The target is a cupin from Pseudomonadota.

Target sequence: MSETATVVTHRLAPSGAIPNHPRWPLLIYPAVVAIEGDDPAAAFEELFDRNRWPGAWRNGVYPFHHFHSNAHEALGVYSGEVTVQFGGDSGVVVTARPGDVIVLPAGTGHKKLSSRGSLGIVGAYPAGQRPDMNTPLLANARRSAEAVATVALPECDPVYGAKGPLFEHWAR

Starting binder: MKKEFTIRQSVEGEIYDFTILKIENDGKESFKLTKIKREDGKEVKLKKSSKLKAAVMEARVAVANFPDSGELPGQINI

A model of the two together, with the target as the first chain:
């Protein structure tokens, strides 16, 4: 019997200079990490690291649209609430709460629209991937899309590991 | 206070690392570009491109929106 939370998916078409991913959807994992103790961020850091998404950081989301052409990204919300526009102007607006994880395939535009409370986000990337910052002003749409298409499938779902639901939604 | 940040940016498909020193004195912040490196590690000078000037401005905005409390992990594009 599956015990995993429902994964919400959004397939995002290109939006201006923001390529999004041509094949793989944005993934949302609602309430998958317990918020407990005096350092709830540590739960996300340990989870991501053990699933080979190392080098986590603690911060938020930039308030301008950007994307990473060379890395996938996992975001865990450990405090506060954030509303993010994914995929450019024609994309989707998602509100994330403590315990949620969002997994962005390479190329996915994202911009913080607002937050409530003391926002805390843990972010991480698959081992060996190191993100660039791209913005609509400076991006070359064709070159960005080419780079995105070459980013390797991660070894693990950042939440559920080698056999996690990421692999049901992202091609191997 | 002085703190150094490195922002990895793609400028028309070419990857650069911008090192920016954030200086805070008496409640005022200033930002100084100290280094531009290509992905291969070769240092480049700002005078070469107006696109690099725009990228420096975007890097400064990124640094200005980055909380002071965190250690910089060597890349900060979130």
């Amino acid at each position: 019997m599956s015990e995993t939370a429902t994964v919400v998916t959004h397939r995002l078409a290109p939006s201006g200079a923001i390529p999004n991913h041509p094949r793989w959807p944005l993934l949302i994992y609602p309430a998958v990490v317990a918020i407990e103790g005096d350092d709830p961020a540590a739960a996300f850091e340990e989870l991501f690291d053990r699933n080979r998404w190392p080098g986590a950081w603690r911060n938020g989301v930039y308030p301008f649209h950007h994307f990473h052409s060379n890395a996938h990204e996992a975001l865990g919300v450990y405090s506060g609430e954030v509303t993010v526009q994914f995929g450019g102007d024609s994309g989707v607006v998602v509100t994330a709460r403590p315990g949620d994880v969002i997994v962005l395939p390479a190329g996915t535009g994202h911009k913080k629209l607002s937050s409530r409370g003391s926002l805390g986000i843990v972010g991480a990337y698959p081992a060996g991937q190191r993100p660039d910052m791209n913005t609509p002003l400076l991006a070359n749409a064709r070159r960005s899309a080419e780079a995105v298409a070459t980013v390797a499938l991660p070894e693990c779902d950042p939440v559920y590991g080698a056999k996690g639901p990421l692999f049901e939604h992202w091609a191997r | 206070m002085k703190k150094e940040f490195t922002i990895r940016q793609s400028v028309e498909g070419e990857i650069y690392d911008f090192t920016i020193l954030k200086i805070e004195n008496d409640g005022k912040e200033s930002f100084k570009l100290t280094k531009i490196k290509r992905e291969d590690g070769k240092e480049v000078k700002l005078k070469k491109s107006s696109k690099l000037k725009a990228a420096v401005m975007e890097a400064r905005v990124a640094v200005a929106n980055f909380p002071d409390s965190g250690e910089l992990p060597g890349q900060i594009n979130i």

Every structure and binding effect described here is a prediction; none has been measured.

Are R8K, A55K and P67V together expected to increase the binder's affinity for the target?

Result: No, a decrease is expected. In the starting binder, R8 on the first strand lies against target D132 and pairs backbones with M133, uncomfortably near the like-charged R130. Helix residue A55 grazes target L138, and loop residue P67 rests on target N59. Lysine keeps the charge at position 8 and adds another beside a leucine, but this candidate has no reliable pose, so the cause stays open.

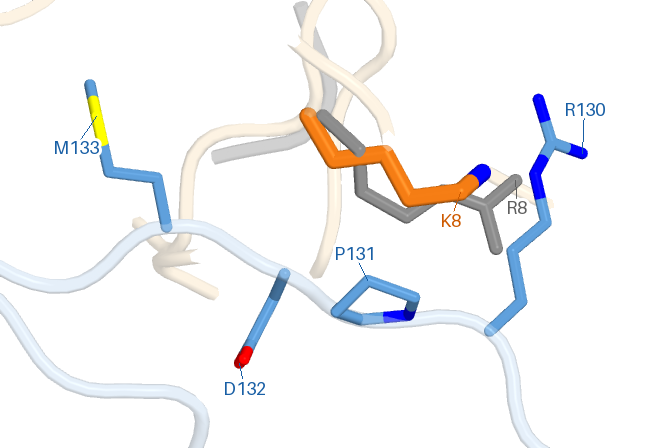
R8K near target R130, D132 and M133, with the variant overlaid on the earlier pose, the old side chain gray, the new one orange and target residues blue. Throughout, dashed lines are the polar contacts of just the one model drawn; the discussion ignores those that don't recur across predictions.

How does the S10E, E58S candidate stack up against the best design so far?

Result: Behind it in predicted binding. Binder S10, on the first strand, hydrogen-bonds to target N134 and the M133 backbone. Binder E58 reaches from the helix to hydrogen-bond with target T135 and lean on L138. Glutamate may crowd the first site and serine may fall short of the second, though the pose is too uncertain to tell.

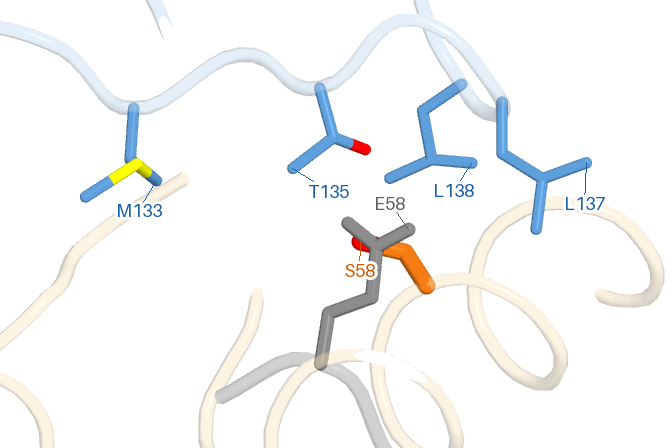
E58S beside target M133, T135, L137 and L138.

What happens to binding when the binder carries E14K and I76M?

Result: It probably stays level. Lysine on the binder's second strand gives up the salt bridge from E14 to target R143. In the binder's tail, position 76 goes from brushing target Y62 to forming a backbone hydrogen bond with it, while neighbouring Q75 and N77 find target W57 and P131. Gains and losses may cancel, and neither swap is kept.

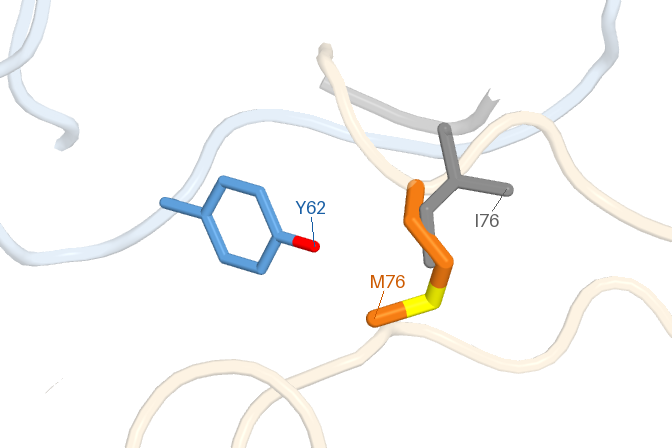
I76M next to target Y62.

So if I introduce S10I, E58H and I76G, does predicted binding go down?

Result: Yes, it drops. Isoleucine lacks the hydroxyl that binder S10 offers target N134, histidine may not reach target T135 as E58 does, and glycine removes the side chain near target Y62. Again no dependable pose emerges. Changing positions 10 and 58 together has now fared poorly twice, without showing which matters more.

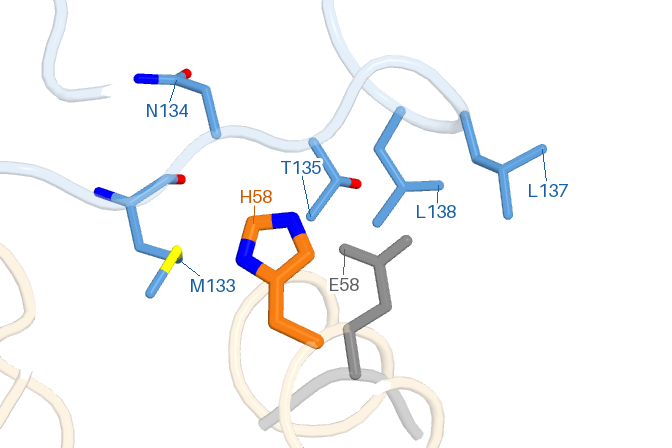
E58H among target M133, N134, T135, L137 and L138.

Are A54V and Q75A expected to increase affinity?

Result: No, no real change is expected. On the binder's helix, A54 only skims target L138, whereas valine nestles against both L137 and L138. Tail position 75 has no lasting contact before or after. The extra nonpolar contact looks sensible but brings no clear gain, so the starting binder remains the best design so far.

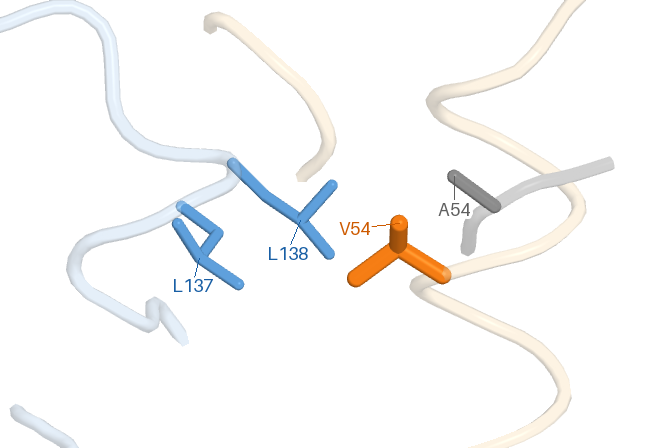
A54V beside target L137 and L138.

How does the E12F candidate compare with the best design so far?

Result: It comes out ahead in predicted binding. Binder position 12, in the turn between the first two strands, keeps its backbone hydrogen bonds to target L138 and R143. The new ring also lies on target L138 and A139, a nonpolar patch that plausibly suits it better than a carboxylate. The gain comes even though binder E14 loses its salt bridge to R143. E12F is carried forward.

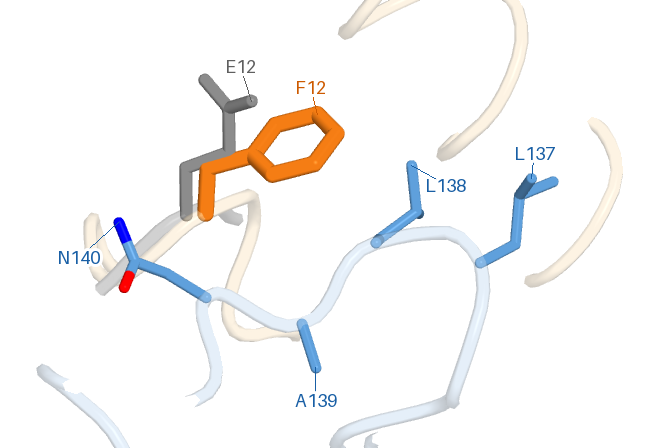
E12F against target L137, L138, A139 and N140.

What happens to binding if we now add E58R and E71D?

Result: It probably deteriorates. Arginine at binder position 58 touches target F64, M133 and T135, but loses glutamate's hydrogen bond to T135 and its contact with L138. Binder A62 also parts from target M133. Loop position 71 stays marginal, near target R58, with either acid. The helix swap is thus the likelier cause, though it is not tested alone.

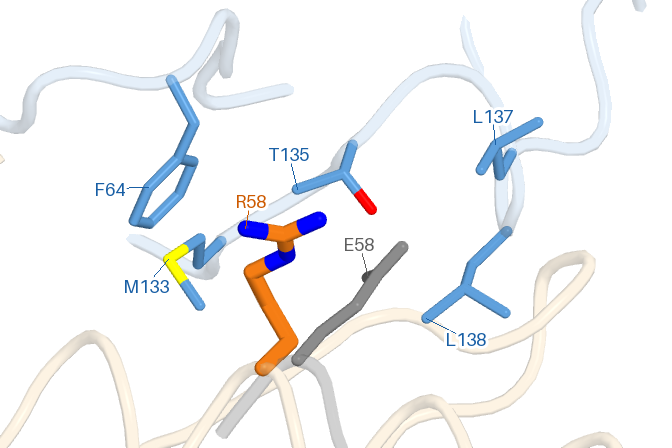
E58R with target F64, M133, T135, L137 and L138.

If I introduce R8H, N65Y and I78Q, does binding go down?

Result: No, it is predicted to go up. Histidine at binder position 8 keeps the backbone pairing and hydrogen-bonds to target R130, which arginine would tend to repel. Binder D17 gains a salt bridge to R130 too. On the helix, Y65 covers target Y62 as well as P63. At the binder's tip, Q78 adds hydrogen bonds that isoleucine's side chain cannot make, to target N59 and the backbone of V61 and Y62. All three swaps are kept and share the credit.

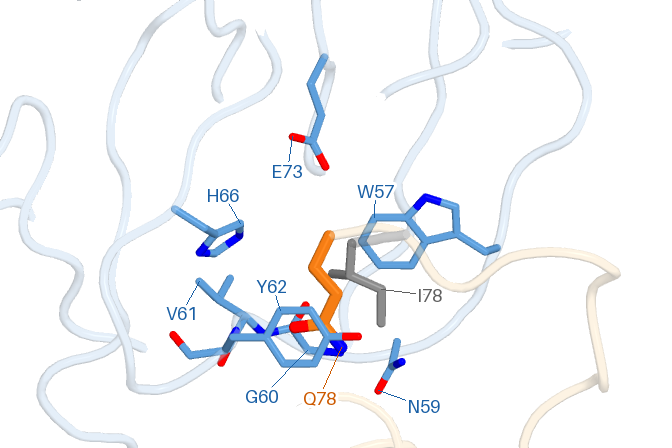
I78Q among target W57, N59, G60, V61, Y62 and H66.

Should we expect I7L, S10G and A62N to increase affinity?

Result: No, we should expect a decrease. Binder strand position 7 loses its faint contact with target M133. G10 still pairs with the M133 backbone but cannot make serine's hydrogen bond to N134. On the helix, N62 trades target Y62 for F64, displacing binder V61's contact there. The lost hydroxyl and a polar amide among aromatic rings are both plausible costs.

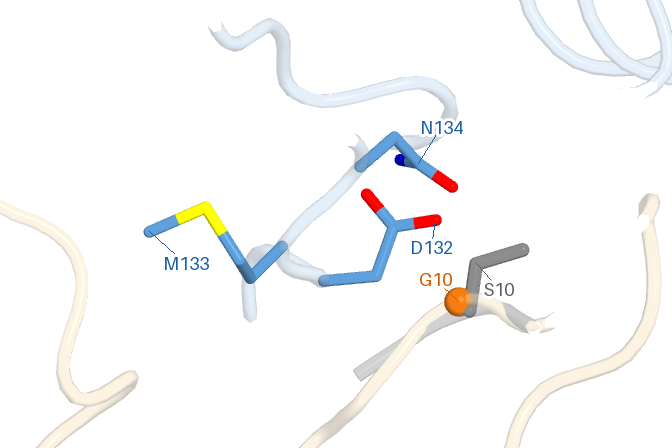
S10G alongside target D132, M133 and N134.

Where does the F12T, I76D candidate stand against the best design so far?

Result: Far behind it in predicted binding. Binder T12 retains the backbone pairing with target L138, but the ring's cover over L138 and A139 disappears, along with the backbone hydrogen bond to R143. In the tail, D76 leaves target Y62 for a salt bridge with R130. A new salt bridge evidently guarantees nothing, and the earlier E12F result suggests that losing the ring matters.

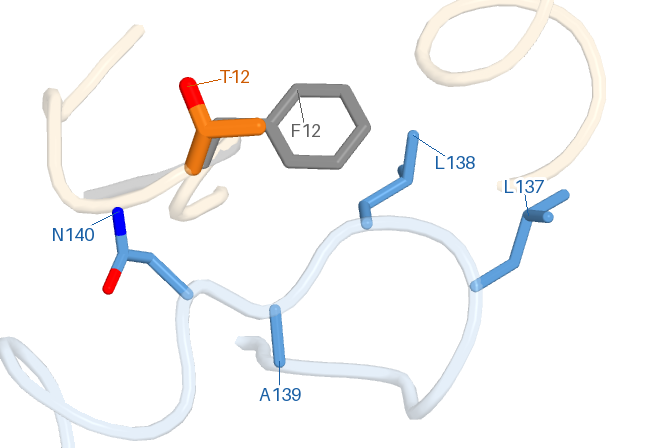
F12T near target L137, L138, A139 and N140.

What happens to binding with F12L, G13N and E58T?

Result: It probably weakens. Although nonpolar, leucine at binder position 12 loses the same contacts that threonine did. Next door, N13 rests against target R143 in place of glycine's backbone hydrogen bond. On the helix, T58 touches target F64 and abandons T135 and L138. Both the turn and the helix give something up, so no single swap can be blamed.

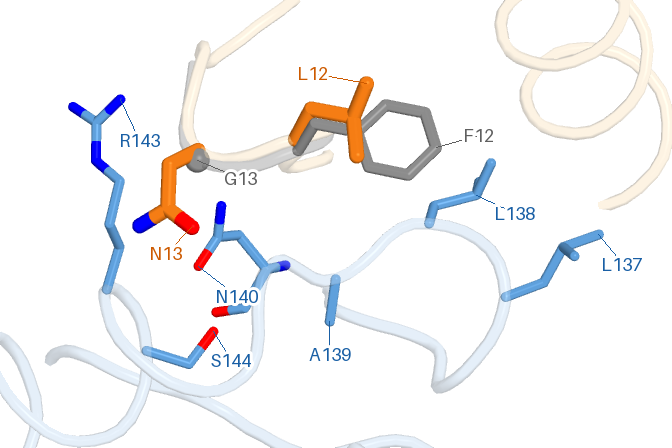
F12L and G13N by target L137, L138, A139, N140, R143 and S144.

So if I introduce Q9L and E14D, does predicted binding fall?

Result: No, it rises. On the binder's first strand, Q9 touches target M133, while leucine spans both M133 and L138, a natural nonpolar match. On the second strand, the shorter D14 restores the salt bridge to target R143 that E14 had let slip. Binder E58 and A62 also gain contacts, though F12 leaves target A139. Both swaps are carried forward.

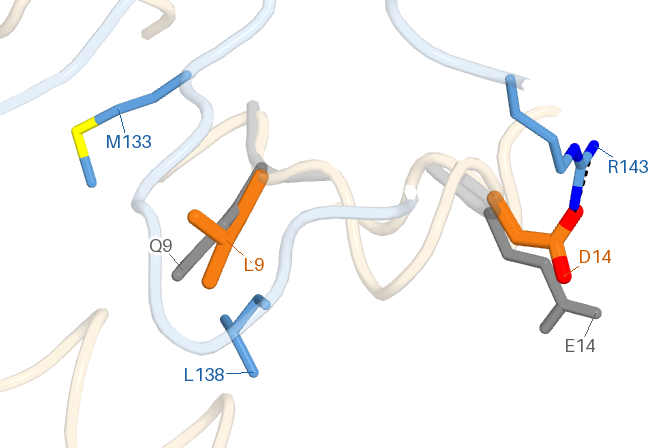
Q9L and E14D with target M133, L138 and R143.

Is N77Y expected to increase affinity?

Result: No, it is expected to stay about the same. Binder N77, in the tail, has no settled partner, whereas tyrosine lies against target W57, Y125, R130 and P131. The contacts do not explain why so much new packing earns nothing. The swap is not kept.

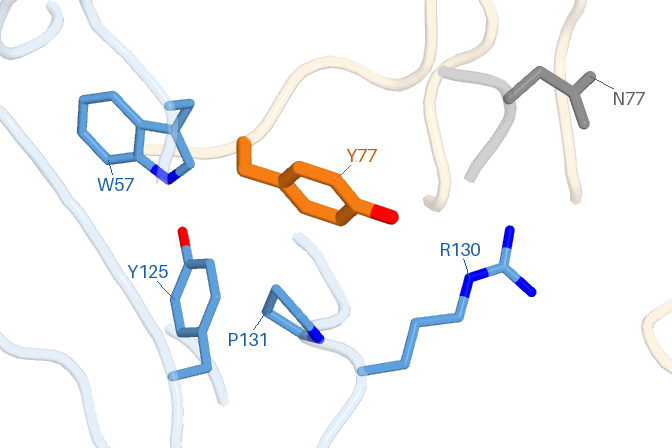
N77Y near target W57, Y125, R130 and P131, with the old binder overlaid on the new pose.

How does the A54L, V61L, A62M candidate stack up against the best design so far?

Result: Ahead of it in predicted binding. All three swaps are on the binder's helix. L54 reaches target L137 where alanine just brushed L138, while L61 gives up valine's contact with target F64. M62 keeps its backbone hydrogen bond to target Y62 and fits among Y62, F64 and M133, a nonpolar hollow that should suit a flexible methionine. The pose also shifts, bringing binder E71 to target R58 and binder P73 to target W57 and N59. The swaps are kept as a set, their separate contributions unknown.

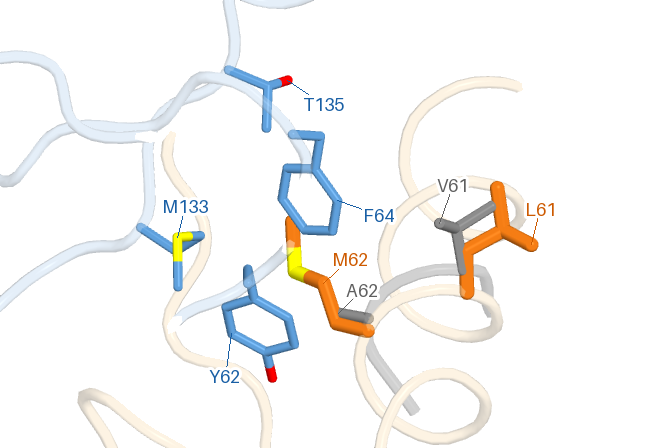
A62M and V61L beside target Y62, F64, M133 and T135.

What happens to binding when the binder carries H8D, D17W and G74L?

Result: It probably deteriorates sharply. Binder D8 loses histidine's packing on target R130 and D132 and the backbone pairing with M133, perhaps because D132 repels it. On the second strand, W17 forfeits the salt bridge to R130. In the tail, L74 loses glycine's backbone hydrogen bond to target Y125. The pose moves and further contacts fall away, so the damage may be shared.

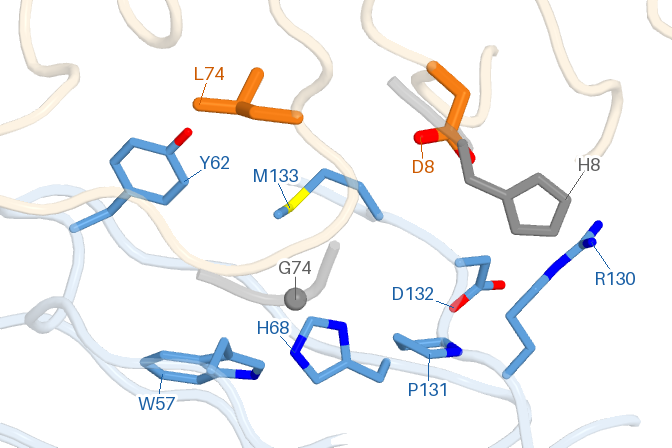
H8D and G74L with target W57, Y62, H68, R130, P131, D132 and M133.

And if I introduce Q75Y and N77Y, does binding go down?

Result: No, it is predicted to hold steady. These binder tail positions previously did little beyond Q75 grazing target W57. Both tyrosines hydrogen-bond to target R130, and Y77 also meets Y125 and P131. But the pose shifts, and binder D17 loses its salt bridge to R130 while E58 loses packing on target T135. The gains may simply replace older contacts, and neither swap is kept.

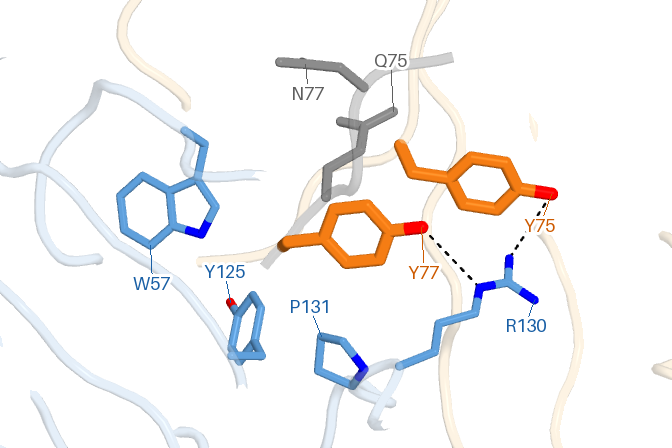
N77Y and Q75Y near target W57, Y125, R130 and P131, with the old binder overlaid on the new pose.

The best design overall carries R8H, Q9L, E12F, E14D, A54L, V61L, A62M, N65Y and I78Q. It is predicted to bind far better than the start, with a confidently modelled interface.

Final binder: MKKEFTIHLSVFGDIYDFTILKIENDGKESFKLTKIKREDGKEVKLKKSSKLKLAVMEARLMVAYFPDSGELPGQINQ

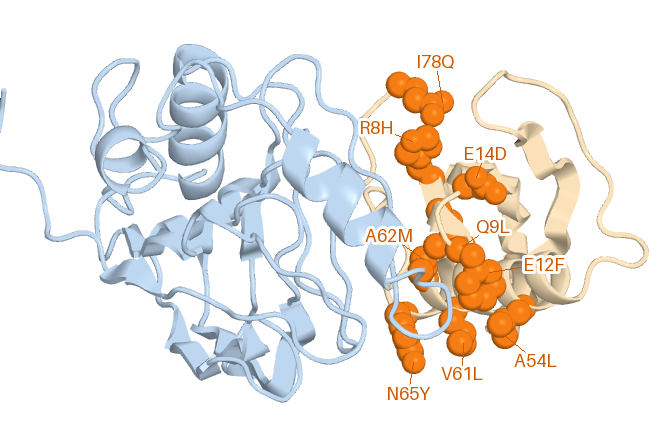
The whole final complex, with the target pale blue, the binder pale orange and side chains that differ from the start as orange spheres.

What, then, does this target want? The predictions favor a binder strand that pairs with the backbone of target M133, with histidine at position 8 near R130, leucine at 9 over M133 and L138, and serine at 10 for N134. In the turn they favor phenylalanine at 12 on target L138, the only gain traced to a single swap, followed by glycine at 13. Aspartates at binder positions 14 and 17 answer target R143 and R130.

On the binder's helix, they favor glutamate at 58 for target T135, leucine at 54 for L137, and methionine at 62 and tyrosine at 65 for the surface around target Y62 and F64. The following loop and tail lie along target W57 and N59, with binder G74 bonding to target Y125. Binder Q78 is no longer among the main contacts in the final pose.

The predictions argue against replacing binder S10 or E58, shrinking F12, or placing an acid beside target D132, though each warning comes from combined swaps. Extra tyrosines in the tail add contacts without improving predicted binding.